The target is a permuted papain-like amidase of the YaeF/YiiX (C92) family from Bacteroidales. The site considered here is made mostly of loops, with a few strand and helix residues.

Target sequence: MGFTSRVVLAADRDGAYSHVGILKRIDGKWCVIHAVPGEPDYQGDKDRVKVDAVETFFSRTRAANGAVMRVKKAPEQARRAAERALALARAGVLFDHDYDLTDTAQMYCTELIEFVYKKGGIDLSEGRLSKINIPLFNGDYLLPCDIAQSGKLCLIYKF

Starting binder, a 118-residue nanobody: QVQLQESGGGLVQAGGSLRLSCAASGTISPDFVMGWYRQAPGKERELVAGITSDGTTYYADSVKSRFTISRDNAKNTVYLQMNSLKPEDTAVYYCAAIHRKSLLYDYWGQGTQVTVSS

Modelled complex:
């Protein structure tokens, strides 16, 4: 069964992950479903969950490198997570500018991934957060590395 | 797609002033922190000054009282007024927009050289 959806990560040239999305085949094309701010499809477009071609995902995230991971031992749950992410994109779910992990009406990139897998019983972050002490940015964040470090994921491909 | 364009860099004598400008093309959410970063040769890029959409500012200790960050929302432009410049202010200055709530969505300009001679 080659139907398992994949977690795709964008990384900078130092290998630090900066973005995360869900790889899904849609209408014969490999696409990434992700939440991204500041990348409108047209003038006046809102910050929302998007479906981008793989090349567009890496362009919009300005990735120098990337990784693809899969969920261990749960291929049907992973497939349903990707279907759930697509449904959120089609519903026009907004990007979560308030960083409210409990608000499912708006989502940011890691929150989207966390939410769609957790709804299928897969807790990728396992409560892991990164504490940031940078002026104007202090706080606890769910970063792509907090997803990528999951014991429930294995690396398929790194580039 | 958001693009940031810096201008206003150049060569200036110590004690002089420069005003950097950063014009943004495209829509930037109010939750982005606009800021100026600098990188001297052989050093790490450092935050110089930042400004939120509601006007809250931050300055690195090395530039406090000498530099002023401001923004003009109607022109979608951020400014850095640099006074009393010192040779140690010599660096490439980068404008950046960084999403405050997630830290993951950032846009950077190409940089503008500031050179302060004695």
């Amino acid at each position: 069964m080659g139907f398992t959806s994949r977690v795709v990560l964008a990384a900078d040239r130092d290998g630090a992950y900066s973005h995360v999305g869900i790889l899904k085949r849609i209408d014969g094309k490999w696409c990434v479903i992700h939440a991204v701010p500041g990348e409108p499809d047209y003038q006046g477009d809102k910050d929302r969950v998007k479906v981008d071609a793989v090349e567009t995902f890496f362009s919009r995230t300005r990735a120098a490198n990337g990784a693809v991971m899969r969920v261990k031992k749960a291929p049907e749950q992973a497939r349903r997570a990707a279907e759930r992410a697509l449904a959120l994109a089609r519903a026009g779910v907004l990007f979560d500018h308030d960083y409210d992990l409990t608000d499912t009406a708006q989502m940011y990139c890691t929150e989207l991934i966390e939410f769609v897998y957790k709804k299928g019983g897969i807790d990728l972050s396992e409560g892991r957060l990164s504490k940031i002490n940078i002026p104007l940015f202090n706080g606890d964040y769910l970063l792509p590395c907090d997803i990528a470090q999951s014991g429930k994921l294995c690396l398929i491909y790194k580039f | 797609q958001v693009q940031l364009q810096e201008s206003g860099g150049g060569l200036v004598q110590a004690g002089g002033s420069l005003r950097l400008s950063c014009a943004a093309s495209g829509t930037i959410s109010p939750d982005f922190v606009m800021g100026w970063y600098r990188q001297a040769p052989g050093k790490e890029r450092e935050l110089v000054a930042g400004i939120t959409s509601d006007g809250t500012t931050y300055y690195a200790d090395s530039v406090k009282s000498r530099f002023t960050i401001s923004r003009d929302n109607a022109k979608n432009t951020v400014y850095l007024q640099m006074n009393s410049l010192k040779p140690e202010d010599t660096a490439v200055y980068y404008c950046a927009a960084i999403h405050r709530k997630s830290l993951l969505y950032d846009y950077w300009g190409q940089g503008t050289q500031v050179t302060v001679s004695s």

All structures and outcomes below are computed predictions, and none comes from an experiment. Numbering runs sequentially along each chain, without an antibody scheme. Swaps are always in the binder, and each variant is built from and compared with the reference, the best design so far.

The first reference is the starting design, which has no reliable placement on the target and so no contacts to describe. Is the CDR3 variant Ile98Leu + Leu103Glu + Tyr105Met predicted to be a poorer binder? Yes, a poorer one. It cannot be placed reliably either, so contacts offer no explanation.

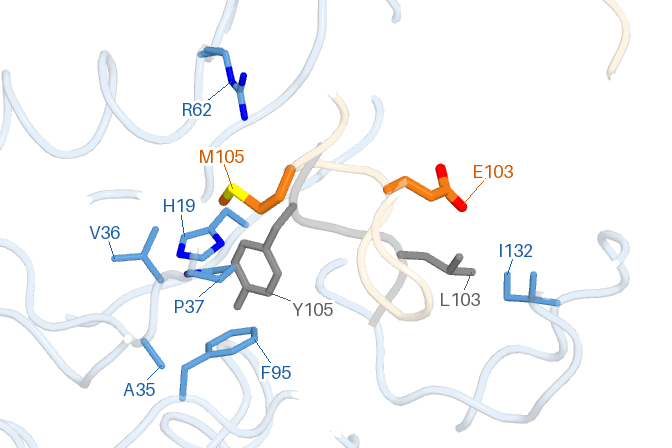
Tyr105Met and Leu103Glu are shown with target His19, Pro37, Arg62 and Ile132, with old side chains gray, new ones orange and target residues blue. Only one of the repeated predictions is pictured each time, with dashes for its possible hydrogen bonds; the text goes by what most predictions agree on, which may be fewer bonds.

Would the binder be expected to bind better or worse after Phe32Lys + Arg100Tyr + Leu104Ile? Worse. CDR1 gains a positive charge and CDR3 loses one, but the binding position remains uncertain.

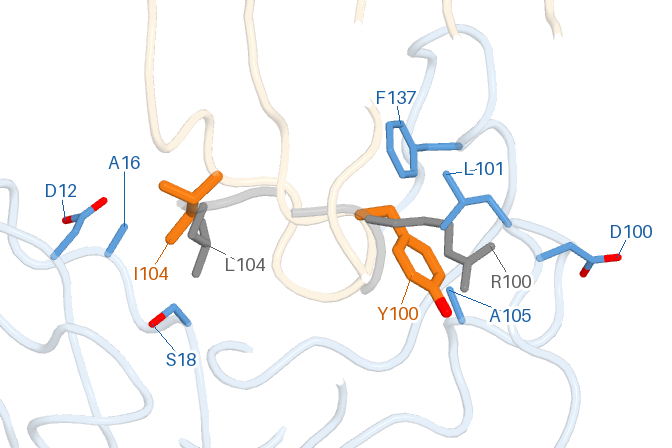
Arg100Tyr and Leu104Ile appear with target Asp12, Ser18 and Phe137, the old binder overlaid on the new pose.

Does Val33Leu + Gly50Arg + Leu104Asp, one swap in each CDR, compromise predicted binding? Yes, it does. Two charges are added, though without a dependable structure their role is unknown.

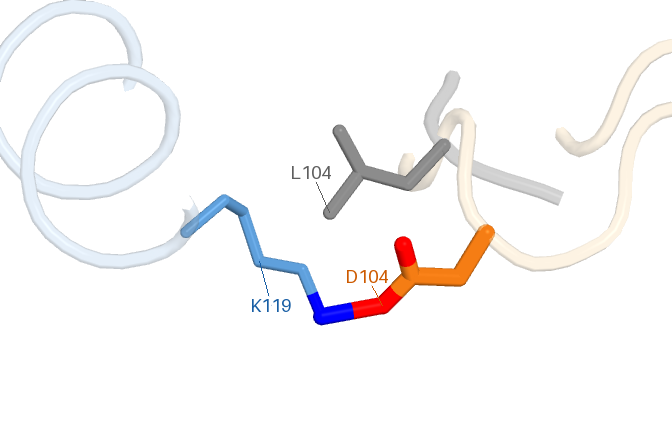
Leu104Asp appears with target Lys119, the old binder overlaid on the new pose.

If the binder carried Gly50Phe + Lys101Tyr + Tyr107Asp, in CDR2 and CDR3, would its modelled binding get stronger? No, it would weaken. There is still no trustworthy interface to interpret, and the starting design remains the reference.

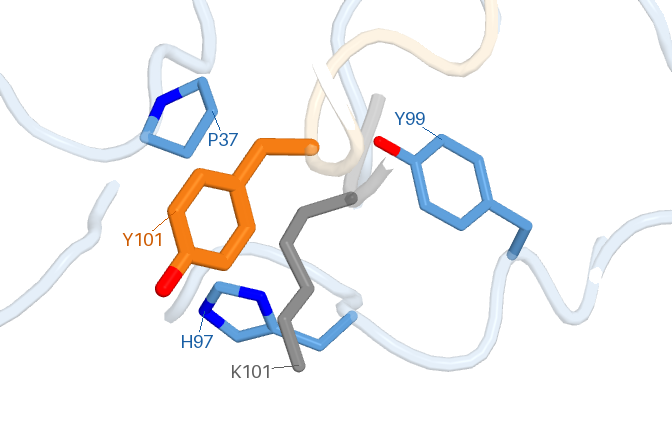
Lys101Tyr appears with target Pro37, His97 and Tyr99, the old binder overlaid on the new pose.

Does Asp31Tyr + Lys101His + Leu103Phe, in CDR1 and CDR3, retain less predicted affinity than the reference? No, it holds more, and the binder now takes a definite position. Its Tyr31 rests against target His97, its His101 against target Asp98 and Tyr99, and its Phe103 against target Ile132 and Phe137. The three rings probably suit this aromatic and hydrophobic surface, although none can be credited alone. This variant becomes the reference.

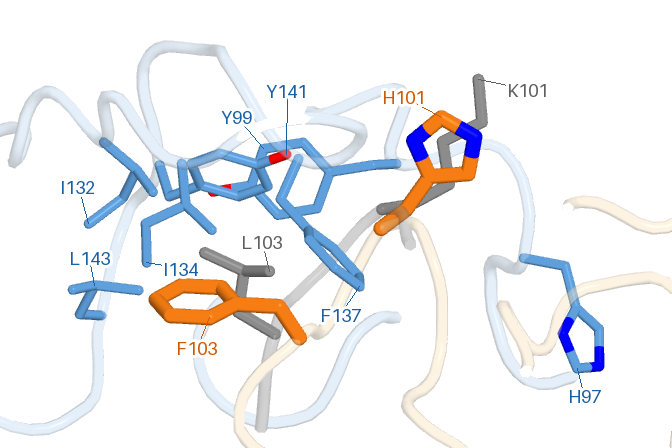
Lys101His and Leu103Phe are shown with target His97, Tyr99, Ile132 and Phe137.

Binder Ile51 in CDR2 grazes target Leu136, while in CDR3 His101 meets target Asp98 and Tyr99 and Ser102 meets target Tyr108. What is the net predicted effect of Ile51Tyr + His101Met + Ser102Trp? A loss in binding, and the placement becomes uncertain. Removing the histidine ring or adding two bulky side chains may spoil the fit.

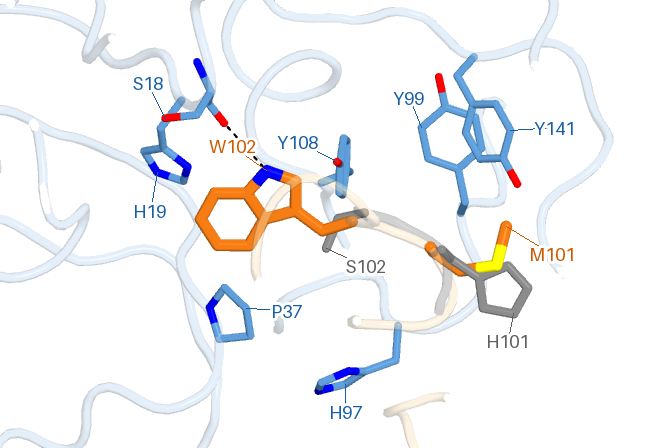
Ser102Trp and His101Met are shown with target His19, Tyr99 and Tyr108.

Binder Ser29 in CDR1 brushes target His97, binder Phe103 lies against target Ile132 and Phe137, and binder Tyr105 covers target Pro37. Is Ser29Val + Phe103Tyr + Tyr105Glu predicted to be a poorer binder than the reference? Yes, much poorer, with no settled position. A hydroxyl and a carboxylate are plausibly ill suited to those nonpolar contacts.

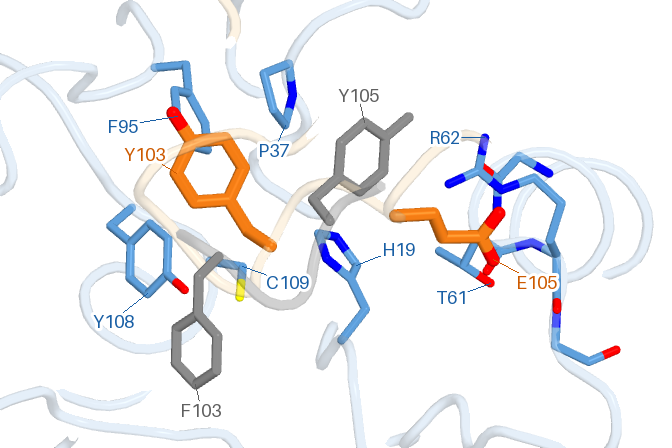
Phe103Tyr and Tyr105Glu are overlaid on the earlier pose with target His19, Pro37, Arg62 and Tyr108.

The binder's Tyr58, in CDR2, rests on target Pro135 and Leu136, and its Arg100 skims target Leu136, Phe137 and Tyr141. Its Tyr107 leans on target Arg62 and hydrogen-bonds to target Glu39 and the Gly38 backbone. Would it be expected to bind better or worse after Tyr58Val + Arg100Trp + Tyr107Asp? Far worse. No reliable complex emerges, perhaps because two tyrosines supporting separate parts of the interface go at once.

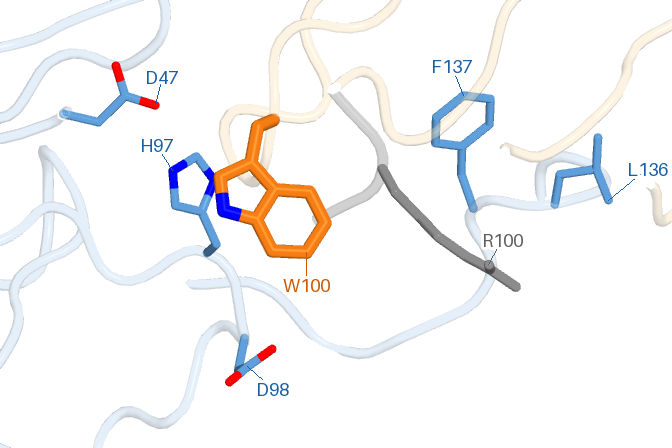
Arg100Trp is overlaid on the earlier pose with target His97, Leu136 and Phe137.

Binder Tyr31 contacts target His97, binder Phe103 target Ile132 and Phe137, and binder Leu104 target Ser18 and Pro144. Does Tyr31Ser + Phe103Pro + Leu104Asn compromise modelled binding? Yes, binding is compromised and the pose is in doubt. Losing two rings is a likely cause, and proline may also constrain CDR3 unfavorably.

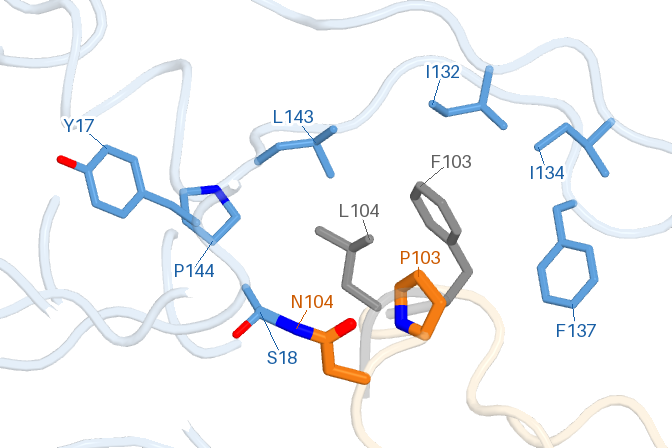
Leu104Asn and Phe103Pro are shown with target Ser18, Ile132, Phe137 and Pro144.

The binder's Gly50 only just reaches target Leu136, while its His101 sits against target Asp98 and Tyr99 and its Phe103 against target Ile132 and Phe137. With Gly50Val + His101Trp + Phe103Leu, would predicted binding get stronger? No, it would weaken sharply, leaving no clear placement. Valine and tryptophan may crowd their surroundings, and leucine lacks the flat face of phenylalanine.

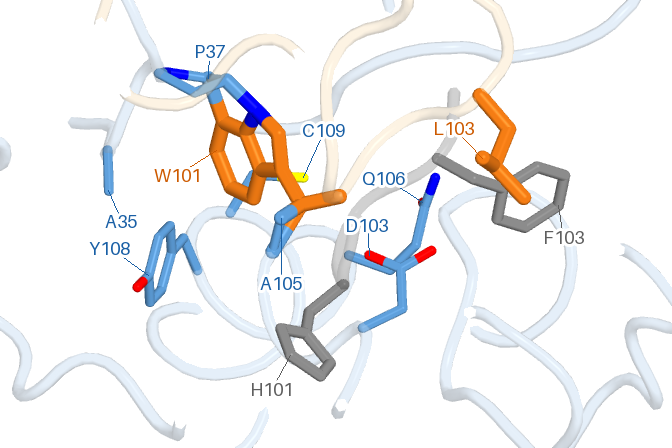
His101Trp and Phe103Leu are shown with target Pro37, Tyr108 and Cys109.

In CDR3, Arg100 lightly touches target Leu136, Phe137 and Tyr141, Phe103 covers target Ile132 and Phe137, and Tyr107 engages target Gly38, Glu39 and Arg62. Does Arg100Leu + Phe103Met + Tyr107Lys retain less computed affinity than the reference? Yes, far less, and its position is unresolved. Two aromatic contacts are given up, and the new lysine might be repelled by target Arg62.

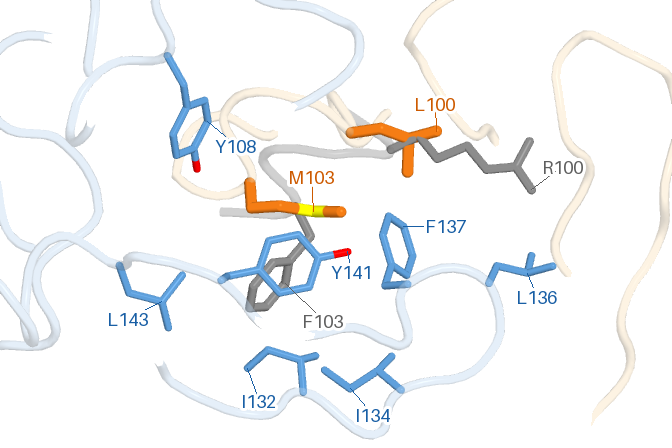
Phe103Met and Arg100Leu are overlaid on the earlier pose with target Ile132, Leu136, Phe137 and Tyr141.

Binder Gly50 borders target Leu136, binder Tyr58 lies on target Pro135 and Leu136, and binder Leu104 meets target Ser18 and Pro144. What is the net effect of Gly50Ala + Tyr58His + Leu104Thr on predicted binding? A large loss, with no dependable pose. The smaller, more polar histidine may cover its hydrophobic patch poorly, though the other swaps could matter as much.

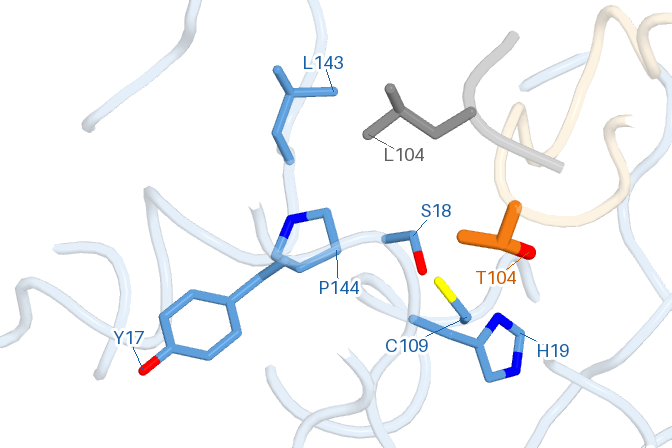
Leu104Thr is overlaid on the earlier pose with target Ser18, Leu143 and Pro144.

Binder Gly50 and Ile51 both graze target Leu136, and binder Asp106 holds target Arg62 by a salt bridge and a backbone hydrogen bond. Is Gly50Arg + Ile51Leu + Asp106Ser expected to be a poorer binder? Yes, by a wide margin, and it cannot be placed with confidence. Serine cannot keep the charge pair, and arginine may not fit where glycine sits.

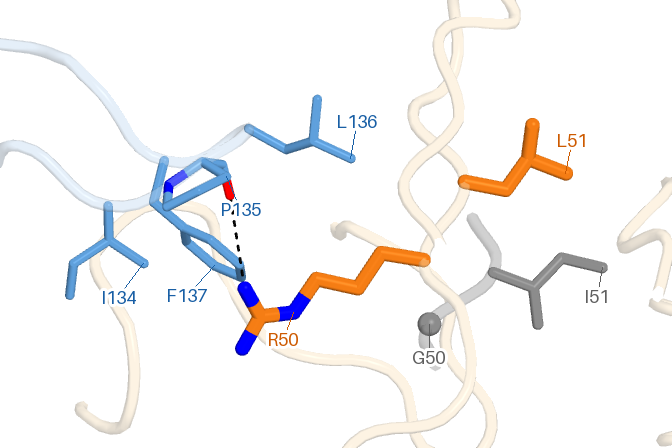
Gly50Arg and Ile51Leu are shown with target Pro135, Leu136 and Phe137.

The binder's Arg100 skims target Leu136, Phe137 and Tyr141, and its Ser102 contacts target Tyr108. Its Tyr107 lies on target Arg62 and hydrogen-bonds to target Gly38 and Glu39. Would modelled binding be better or worse after Arg100Lys + Ser102Asp + Tyr107Phe? Worse, although the complex stays well defined.

Binder Phe107 keeps the contact with target Arg62 but loses both hydrogen bonds. Binder Lys100 brushes target Phe137 and Tyr141, and binder Asp102 makes only glancing contact with target Ser18, His19, Phe95 and Cys109. Elsewhere, binder Phe103 reaches target Leu143, and binder Tyr105 meets target Glu39 and hydrogen-bonds to the target's Arg60 backbone. These gains seem not to repay the missing hydroxyl bonds and the lost contact with target Tyr108.

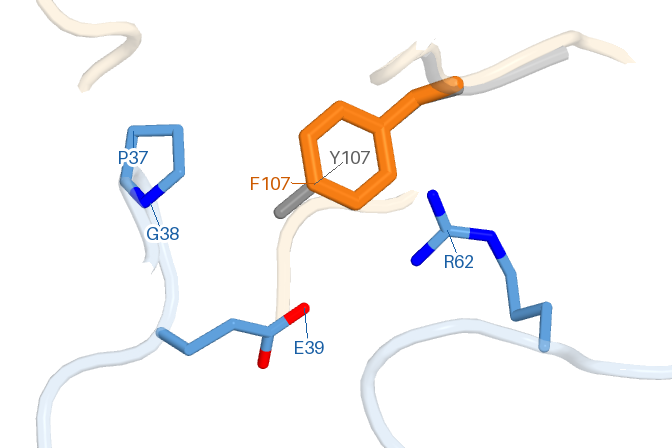
Tyr107Phe is shown with target Pro37, Gly38, Glu39 and Arg62.

In CDR1, Tyr31 rests on target His97 and Val33 on target Phe137, while binder Arg100 just reaches target Leu136, Phe137 and Tyr141. If the binder carried Tyr31Asn + Val33Ile + Arg100Val, would predicted binding get stronger? No, it would weaken greatly, with no credible placement. Asparagine probably cannot replace a ring against histidine, but its effect is not separable from those of the other swaps.

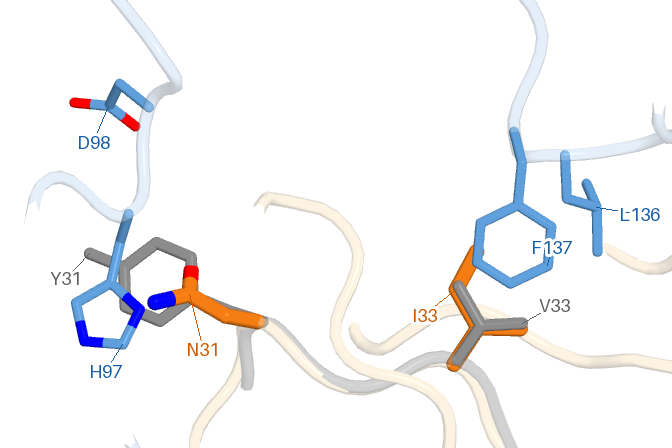
Tyr31Asn and Val33Ile are overlaid on the earlier pose with target His97, Leu136 and Phe137.

In CDR2, Ile51 and Thr56 brush target Leu136, and in CDR3 Tyr105 covers target Pro37. Does Ile51Leu + Thr56Ile + Tyr105Trp retain less predicted affinity than the reference? No, it holds more.

Binder Trp105 spreads across target His19, Val36, Pro37, Glu39 and Thr61 and hydrogen-bonds to that proline's backbone, while binder Leu51 and Ile56 still only graze target Leu136. Binder Gln1 gains contact and a hydrogen bond with target Glu39, and binder Ser102 gains a backbone hydrogen bond with target Tyr108, although binder Asp106 loses its salt bridge to target Arg62. The broader indole ring is a plausible contributor, but it is not tested alone. All three swaps carry forward into the new reference.

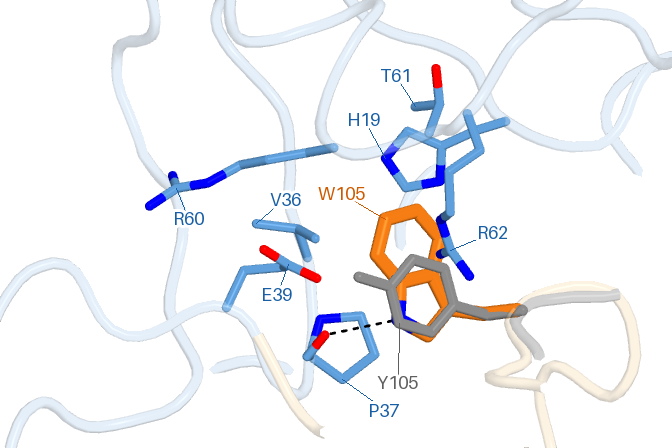
Tyr105Trp is shown with target His19, Val36, Pro37, Glu39 and Thr61.

In CDR2, Leu51 and Thr52 lightly touch target Leu136, and Tyr58 lies against target Pro135 and Leu136. What is the net computed effect of Leu51Glu + Thr52Arg + Tyr58Arg? A large loss in binding, and the pose is no longer reliable. Three charged side chains are probably a poor match for proline and leucine, which offer no countercharge.

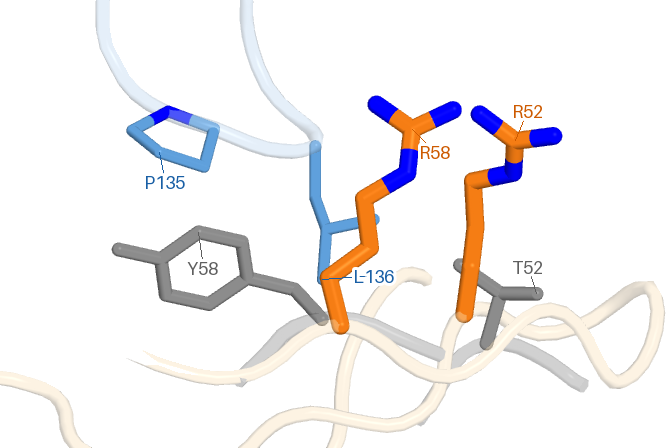
Tyr58Arg and Thr52Arg are overlaid on the earlier pose with target Pro135 and Leu136.

Binder Ser102 contacts target Tyr108 and forms a backbone hydrogen bond with it, binder Leu104 meets target Ser18 and Leu143, and binder Trp105 covers the patch around target Pro37. Is Ser102Tyr + Leu104Asn + Trp105Tyr predicted to be a poorer binder than the reference? No, it is a far better one, and it becomes the reference.

The pose shifts. Binder Tyr102 nestles among target His19, Pro37, Phe95 and Tyr108, hydrogen-bonding to the histidine. Binder Asn104 hydrogen-bonds to the backbone of target Thr61 and, through its own backbone, to target Arg62, while binder Tyr105 lies on target Pro37 and Gly38. Binder His101 gains hydrogen bonds to target Tyr108 and Tyr141, and binder Val33 reaches target Leu136. Binder Gln1 lets go of target Glu39, as binder His99 does of target Pro37.

The swaps may cooperate, with the smaller ring at 105 leaving room for tyrosine at 102. Leu104Asn also appears in an earlier losing variant, a reminder that the outcome of a group does not settle the worth of each member.

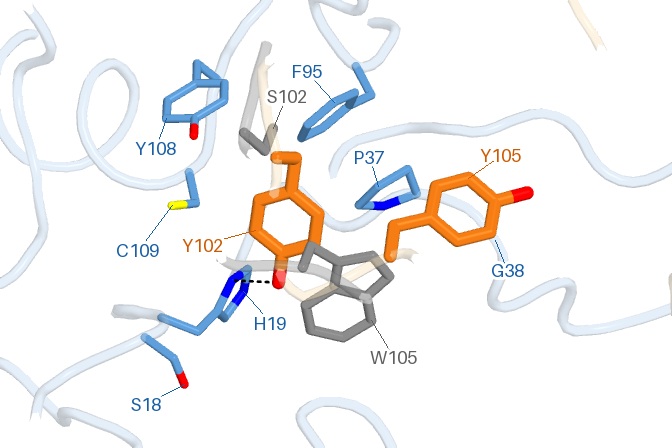
Trp105Tyr and Ser102Tyr are shown with target His19, Pro37, Phe95 and Tyr108.

This last variant is the best overall and is predicted to bind far better than the start. It carries Asp31Tyr + Ile51Leu + Thr56Ile + Lys101His + Ser102Tyr + Leu103Phe + Leu104Asn, with position 105 back at its original tyrosine.

Final sequence: QVQLQESGGGLVQAGGSLRLSCAASGTISPYFVMGWYRQAPGKERELVAGLTSDGITYYADSVKSRFTISRDNAKNTVYLQMNSLKPEDTAVYYCAAIHRHYFNYDYWGQGTQVTVSS

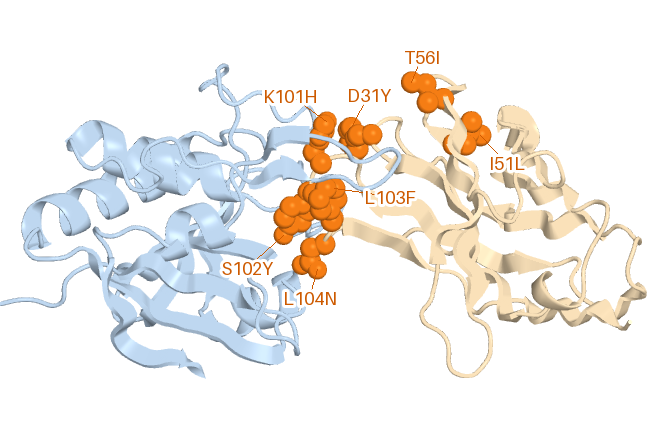
The whole final complex shows the target in pale blue and the binder in pale orange, with side chains that differ from the start as orange spheres.

Against this target, the predictions favor a ring-rich CDR3 carrying most of the interface. That means histidine at binder position 101 against target Asp98, Tyr99 and Tyr141, tyrosine at 102 among target His19, Phe95 and Tyr108, phenylalanine at 103 on target Ile132, Phe137 and Tyr141, and an aromatic at 105 over target Pro37. Polar residues complete the loop: binder Asn104 bonds to target Thr61 and Arg62, and binder Asp106 forms a salt bridge with that arginine in the final model. Alongside, binder Tyr31 and His99 hold target His97, and binder Val33, Thr52, Tyr58 and Ile98 cover the target's hydrophobic stretch from Pro135 to Phe137.

The predictions disfavor charges in CDR2 facing that stretch, enlarging binder Gly50, and replacing binder Tyr31, Tyr58, Arg100, His101, Phe103, Asp106 or Tyr107. Because swaps always come in threes, these preferences are inferred from combinations, and none is established for a single residue.